The target is the heme-degrading monooxygenase HmoA from Streptomycetaceae.

Target sequence: MVLEIAAMEIRAGAEDEFTAAYAEVRRSVLTHPGVHEIRLVRGVESTSRFMLLVEWEDVSTHEKFRQSEQFQTWRWTLAPYLAAPSQGEHYRDV

Starting minibinder sequence: MLEEKYKIVEETEIVEDDMISIFVKLKNPGVHFTITALKIKGKYKLRLTIQLGESKIIMNYEAESKEELLETIEEAKELAFEKIEEYLKKLQ

The two are predicted to dock like this:
């Protein structure tokens, strides 16, 4: 199990549309083999900054997801809201 | 130039290995467009979304090469500004 944590900066004023779009595409991501959980959280101090939390079976599962139609749908749906490139890394429990 | 003619107030371009995303917002309320291009299996797919007040126009394009993609992005921008101009004329 690995946890992906990805920072997503959203264009000011587009935050509500982004969260609605995320809610729509979220179900598709959960159908992909090896996705155990997905959460999106919003900054309290920086209200246009979001963190995506995805629990993957392993890093190779995330790499396979990036080849899937679910990933294409994710990109089409959410990329228009970005103010900056998204950045993510994988973590394990200590 | 185009910023002066169309009164552009926000312009963002994001370039990643598999994606280009462009956002252009005009001073006129509710007028903006987005161009998103994805690299899929060695080819490119592009989506133009134009917001004109409460109306939305979506156009899809394909390109076989990076050079063709850049030309297609320019065509999408031209169409976006054409539709914006038509909309603004209707508002008088």
């Amino acid at each position: 199990m690995v946890l992906e944590i990805a920072a997503m900066e959203i264009r000011a004023g587009a935050e509500d549309e982004f969260t609605a779009a995320y809610a729509e595409v979220r179900r598709s991501v959960l159908t992909h083999p090896g996705v155990h959980e997905i959460r999106l959280v919003r900054g309290v101090e920086s209200t246009s900054r979001f963190m995506l939390l995805v629990e993957w079976e392993d890093v190779s599962t995330h790499e396979k997801f990036r080849q899937s139609e679910q990933f294409q749908t994710w990109r089409w749906t959410l990329a228009p809201y970005l103010a900056a490139p998204s950045q993510g890394e994988h973590y394990r429990d200590v | 130039m185009l910023e002066e003619k169309y009164k552009i107030v926000e312009e963002t371009e994001i370039v990643e290995d598999d994606m280009i995303s462009i956002f252009v917002k005009l001073k006129n309320p509710g007028v903006h467009f987005t161009i998103t291009a994805l690299k899929i299996k060695g080819k490119y797919k592009l989506r133009l979304t134009i917001q004109l007040g409460e109306s939305k126009i979506i156009m899809n394009y394909e390109a076989e090469s990076k050079e063709e993609l850049l030309e297609t992005i320019e065509e999408a921008k031209e169409l976006a500004f054409e539709k914006i101009e038509e909309y603004l004329k209707k508002l008088q």

All structures and effects on binding described here come from computed models of the complex, and none has been measured.

What does E16V do to the starting design? E16, on the binder's first strand, forms a salt bridge with the target's R75, rests against its P85 and hydrogen-bonds to the backbone of its S86. Predicted affinity decreases sharply, so the starting sequence remains the working design. Valine keeps only the P85 contact, while binder D18 loses target R66 and binder I40 loses target Q72. A new salt bridge from binder K41 to target E69 does not compensate. Removing an acid near the target's arginines may unsettle this whole edge of the interface.

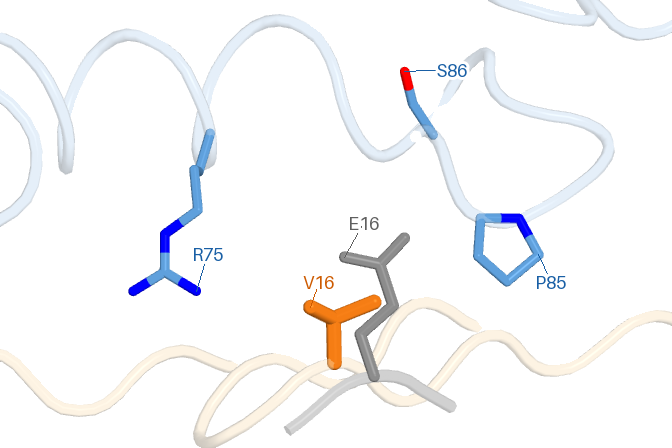
E16V beside target R75, P85 and S86, with the old side chain in gray, the new one in orange and the target's residues in blue. Only one of the repeated predictions is pictured each time, with dashes for its possible hydrogen bonds; only those that persist from model to model count as bonds in the text.

On the binder's third strand, T34 lies against the target's P80. How does T34V, which trades a hydroxyl for a methyl group, compare? Predicted affinity is essentially unchanged, and threonine stays. Valine meets the same proline, and added contacts from binder E10 to target R11 and binder L38 to target Q72 bring no clear gain. The branched shape these side chains share probably matters more than the hydroxyl.

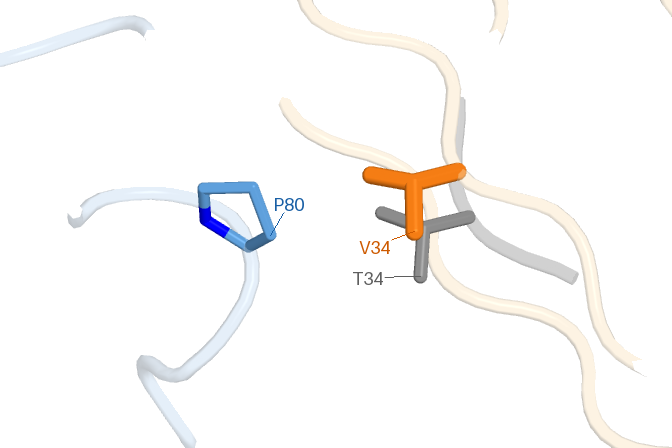
T34V with target P80.

What follows from F23K, given that the ring of F23, on the binder's second strand, sits against the target's R11? The replacement is expected to hurt badly and is dropped. The mutant cannot be placed on the target with confidence, so there are no reliable contacts to read. Plausibly, it suffers both from losing a flat surface for the arginine to lie on and from bringing positive charges together.

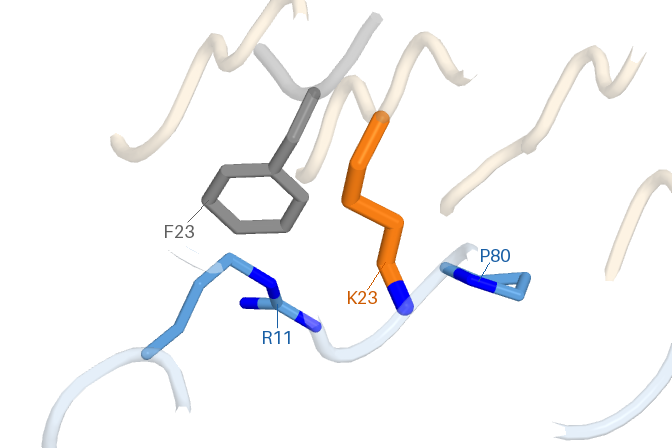
F23K with target R11 and P80.

And if the same ring against target R11 gives way to a negative charge, in F23E? Predicted affinity again falls steeply, and phenylalanine is retained. Glutamate does touch R11 and forms a salt bridge with it, but binder S21 loses its hydrogen bond to target A79, and binder T36 comes away from target W76. Since both charges fare poorly, the position seems to need the ring itself, which may also support the neighboring contacts.

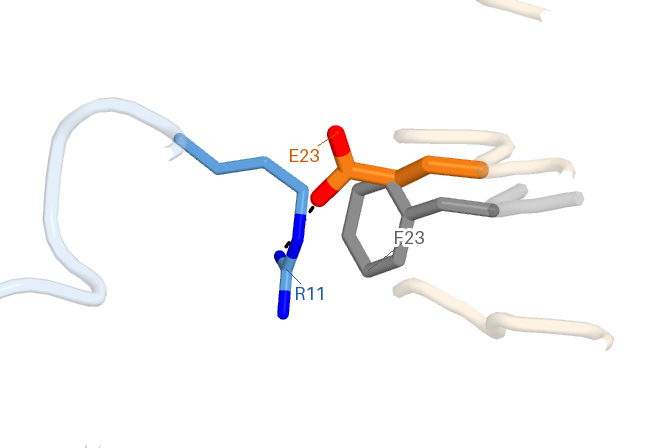
F23E with target R11.

T36, on the binder's third strand, touches the target's W76. What is the effect of the longer, nonpolar side chain in T36M? It is expected to hurt, and the working design keeps threonine. Methionine spreads across target R75, W76, A79 and P80, yet the hydrogen bond from binder S21 to target A79 disappears. A long side chain may crowd the place where the binder's sheet meets this helix, so touching more of the target need not mean fitting it better.

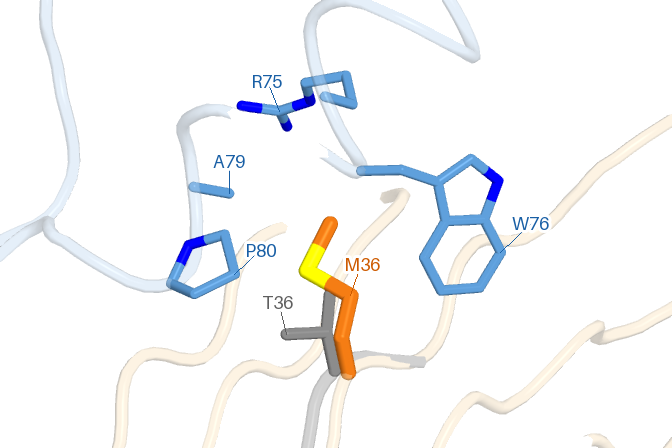
T36M among target R75, W76, A79 and P80.

How does the binder respond to D18Q, in the loop where D18 makes salt bridges with the target's R66 and R75? Predicted affinity holds about level, and aspartate stays. Glutamine only grazes R66, and binder S21 loses its bond to target A79. Meanwhile, binder E10, L38 and K41 pick up target R11, Q72 and Q67, respectively. These gains may offset the losses, or a neutral polar group may be enough here.

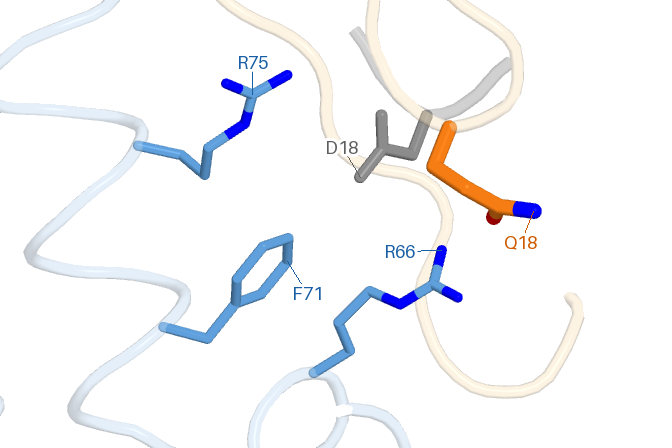
D18Q with target R66, F71 and R75.

S21, on the binder's second strand, hydrogen-bonds to the backbone of the target's A79. What comes of S21V? Predicted affinity increases, and this mutant becomes the working design. Valine gives up the hydrogen bond and nestles against A79 instead. A small nonpolar side chain probably suits the alanine, and valine also favors strands. The gain comes even though binder M19 leaves A79 and binder E16 loses its bonds to target R75 and S86, so those bonds alone may not explain the earlier cost of E16V.

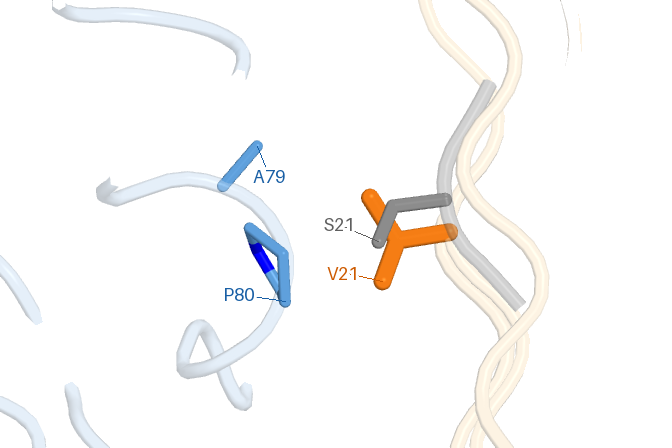
S21V with target A79 and P80.

Where does R47K leave the working design? R47 reaches from the binder's fourth strand to lie against the target's W76. The replacement is expected to hurt, so arginine remains. Lysine still touches W76, and the contacts offer no explanation for the decline. One possibility is that arginine's flat, charged end lies better on a tryptophan ring than lysine's compact tip does.

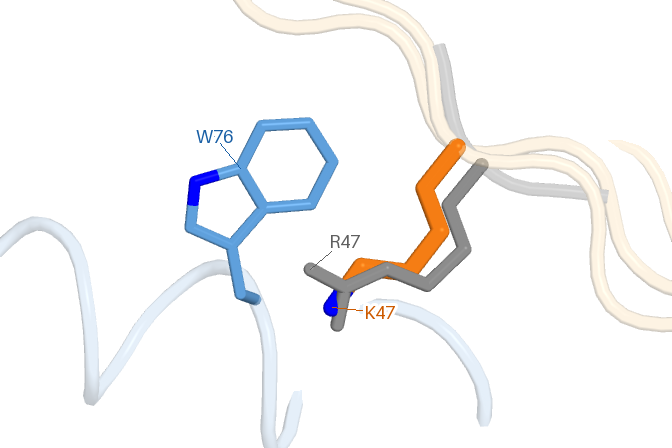
R47K with target W76.

Back on the binder's third strand, T36 rests on the target's W76. What does T36V make of this spot? It is expected to help, and V36 joins V21 in the working design. Valine keeps W76 and also reaches target A79 and P80. It offers these nonpolar residues a greasier surface at almost the size of threonine, which likely improves the fit without the crowding suspected for methionine.

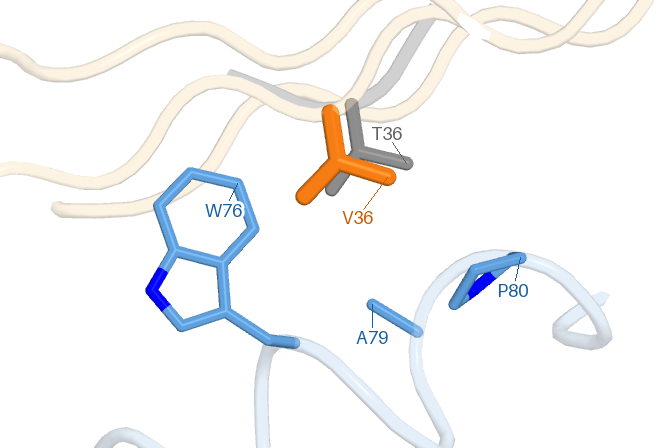
T36V with target W76, A79 and P80.

Farther along that strand, binder I40 leans on the target's Q72. How does its isomer behave, in I40L? Predicted affinity decreases, and the replacement is set aside. Leucine still meets Q72, but a backbone hydrogen bond that neighboring binder K39 makes to target R75 in the working design is lost. Isoleucine branches closer to the backbone, which may hold the strand in a better shape for that bond.

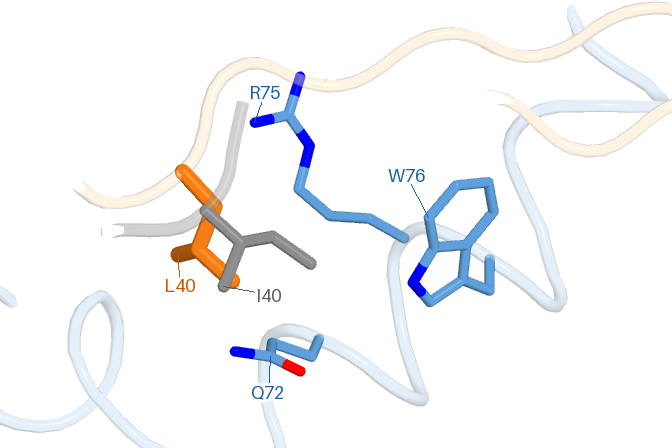
I40L with target Q72, R75 and W76.

What happens with R47F, which puts an aromatic ring where binder R47 lies on the target's W76? A large drop in affinity is predicted, and R47 is kept. The modelled complex is too uncertain to show what phenylalanine would touch. Taken with the lysine mutant, this suggests that neither a positive charge nor a flat group is enough alone, and that arginine's combination of charge, flatness and reach is what suits W76.

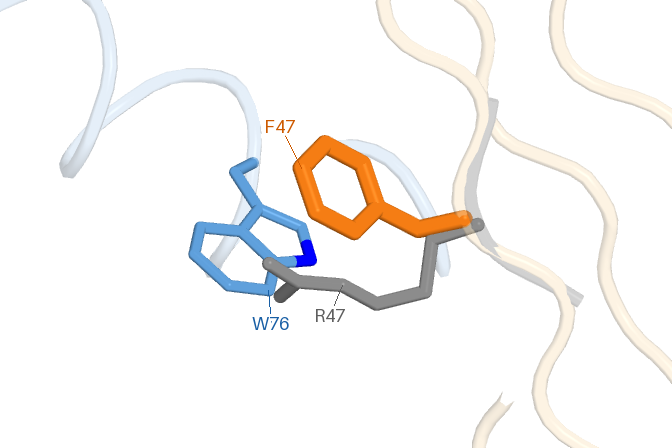
R47F with target W76.

Binder F23 still presents its ring to the target's R11. What does adding a hydroxyl, through F23Y, change? The effect is expected to be neutral, so the working design keeps phenylalanine. Tyrosine preserves the contact and adds a hydrogen bond to R11, which may be worth little if water can serve the arginine equally well. Alongside the lysine and glutamate mutants, this points to the aromatic ring as the important feature.

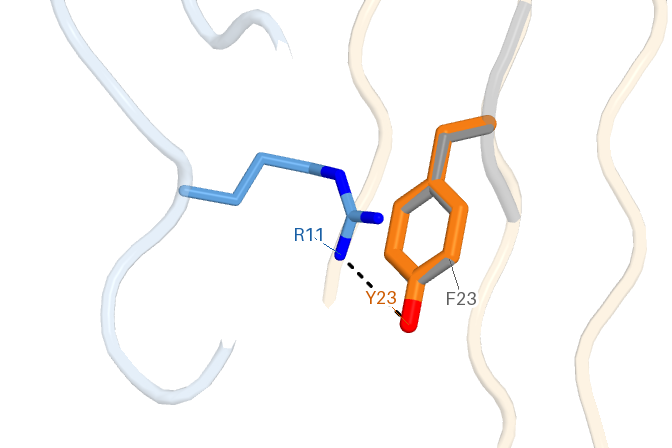
F23Y with target R11.

How does K39P play out, when K39 on the binder's third strand makes a backbone hydrogen bond to the target's R75? It is expected to hurt and is not carried forward. Proline makes only glancing contact with R75, and binder D18 loses both its salt bridge and its backbone hydrogen bond to that arginine. New contacts from binder E16 to target S86 and binder M19 to R75 do not make up the difference. Proline's rigid ring probably distorts the strand and the site that holds R75.

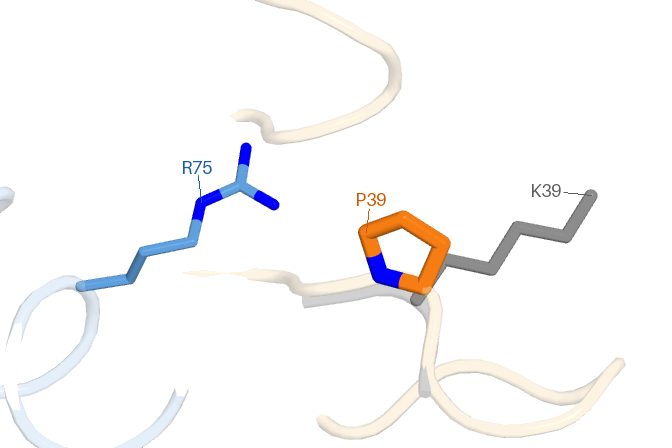
K39P with target R75.

Binder V36 now sits against the target's W76, A79 and P80. What is the result of V36R? Predicted affinity decreases greatly, and valine stays. Arginine touches W76 and P80 and hydrogen-bonds to the W76 backbone, but no longer meets A79. Although binder M19 gains target R75, binder D18 and K39 lose their backbone hydrogen bonds to it, and binder I40 leaves target Q72. As with methionine, a long side chain seems to disturb the fit, and a charge on this nonpolar patch likely adds to the cost.

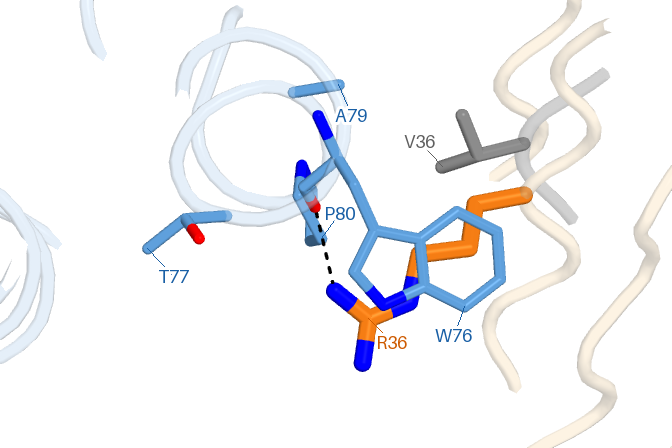
V36R with target W76, T77, A79 and P80.

In the working design, binder D18 forms salt bridges with the target's R66 and R75, along with a backbone hydrogen bond to R75. What does D18A do? This replacement is expected to hurt, so aspartate is retained. The backbone bond survives and binder M19 gains target L82, but the salt bridges are gone. Because glutamine was tolerated, the position may need a polar side chain more than a charge as such, though that mutant was made before V21 and V36 were in place.

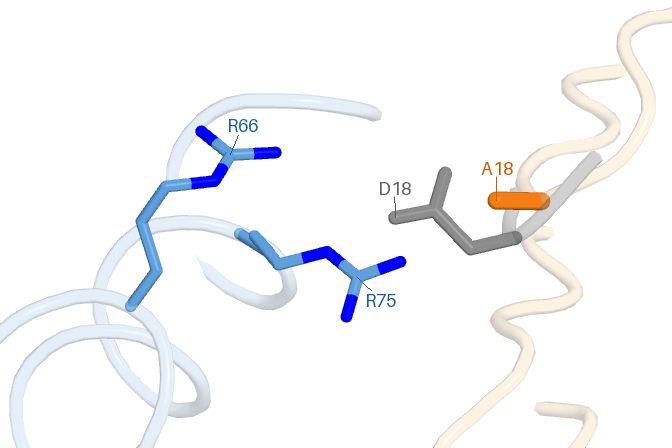
D18A with target R66 and R75.

On the binder's first strand, I14 lies along a target loop, touching L82, A84 and P85. What difference does shortening it with I14V make? Predicted affinity barely moves, and isoleucine stays. Valine covers the same residues and also target A83, while binder E16 regains its hydrogen bond to the backbone of target S86. Isoleucine's extra carbon appears dispensable on this nonpolar surface.

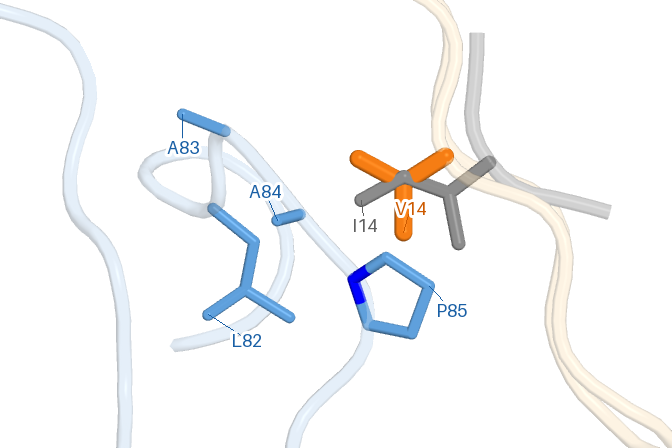
I14V with target L82, A83, A84 and P85.

And what of I14L, which rearranges the branching of the binder side chain that meets target L82, A84 and P85? Predicted affinity goes down, leaving the working design as it is. Leucine touches the same residues, but binder T12 loses target A83, and binder K39 loses its backbone bond to target R75. With valine tolerated, the likely preference is for branching at the first side-chain carbon, which helps keep a strand extended.

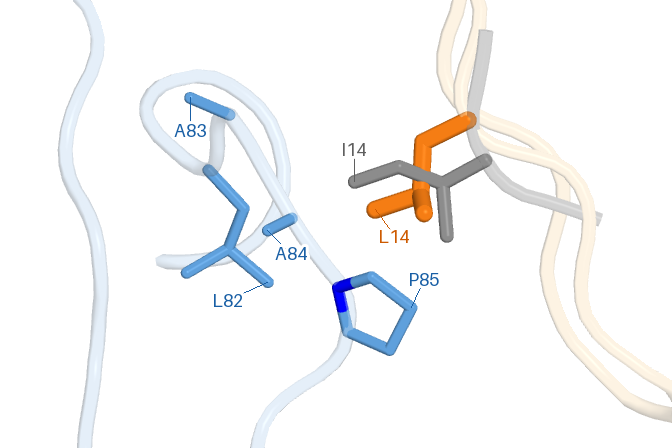
I14L with target L82, A83, A84 and P85.

The best design overall carries S21V and T36V. Its predicted affinity is far higher than that of the starting design, and its interface is modelled with confidence.

Final sequence: MLEEKYKIVEETEIVEDDMIVIFVKLKNPGVHFTIVALKIKGKYKLRLTIQLGESKIIMNYEAESKEELLETIEEAKELAFEKIEEYLKKLQ

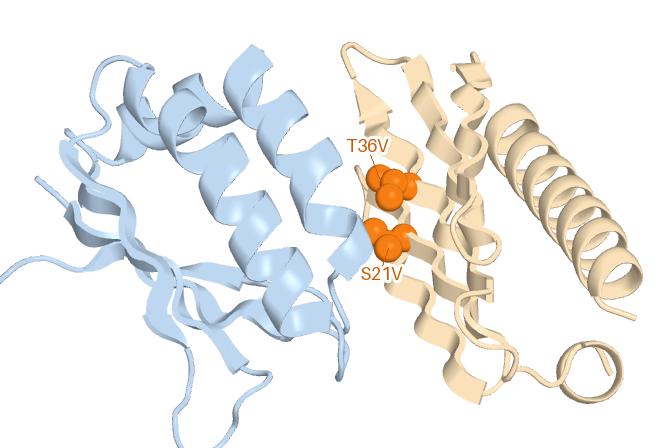
The whole final complex, with the target in pale blue, the binder in pale orange and the side chains that differ from the start as orange spheres.

For this target, the predictions favor a sheet that lays compact, nonpolar side chains against the helix bearing W76, A79 and P80. That means valine at binder positions 21 and 36, with threonine or valine at 34. Binder position 14 wants isoleucine or valine against the target loop from L82 to P85, and position 40 prefers isoleucine against target Q72. Binder T12, L38 and K45 also contact the target, but were never varied.

Around these, the predictions favor an aromatic ring at binder position 23 for target R11 and arginine at 47 for target W76. Near target R66 and R75, they favor keeping glutamate at binder position 16, aspartate or perhaps another polar residue at 18, and a backbone at 39 that can hydrogen-bond to R75. They argue against long side chains at 36, charges at 23, leucine at 14 or 40, valine at 16, alanine at 18, proline at 39, and lysine or phenylalanine at 47. In these models, an added hydrogen bond or salt bridge counts for little when the surrounding fit is disturbed.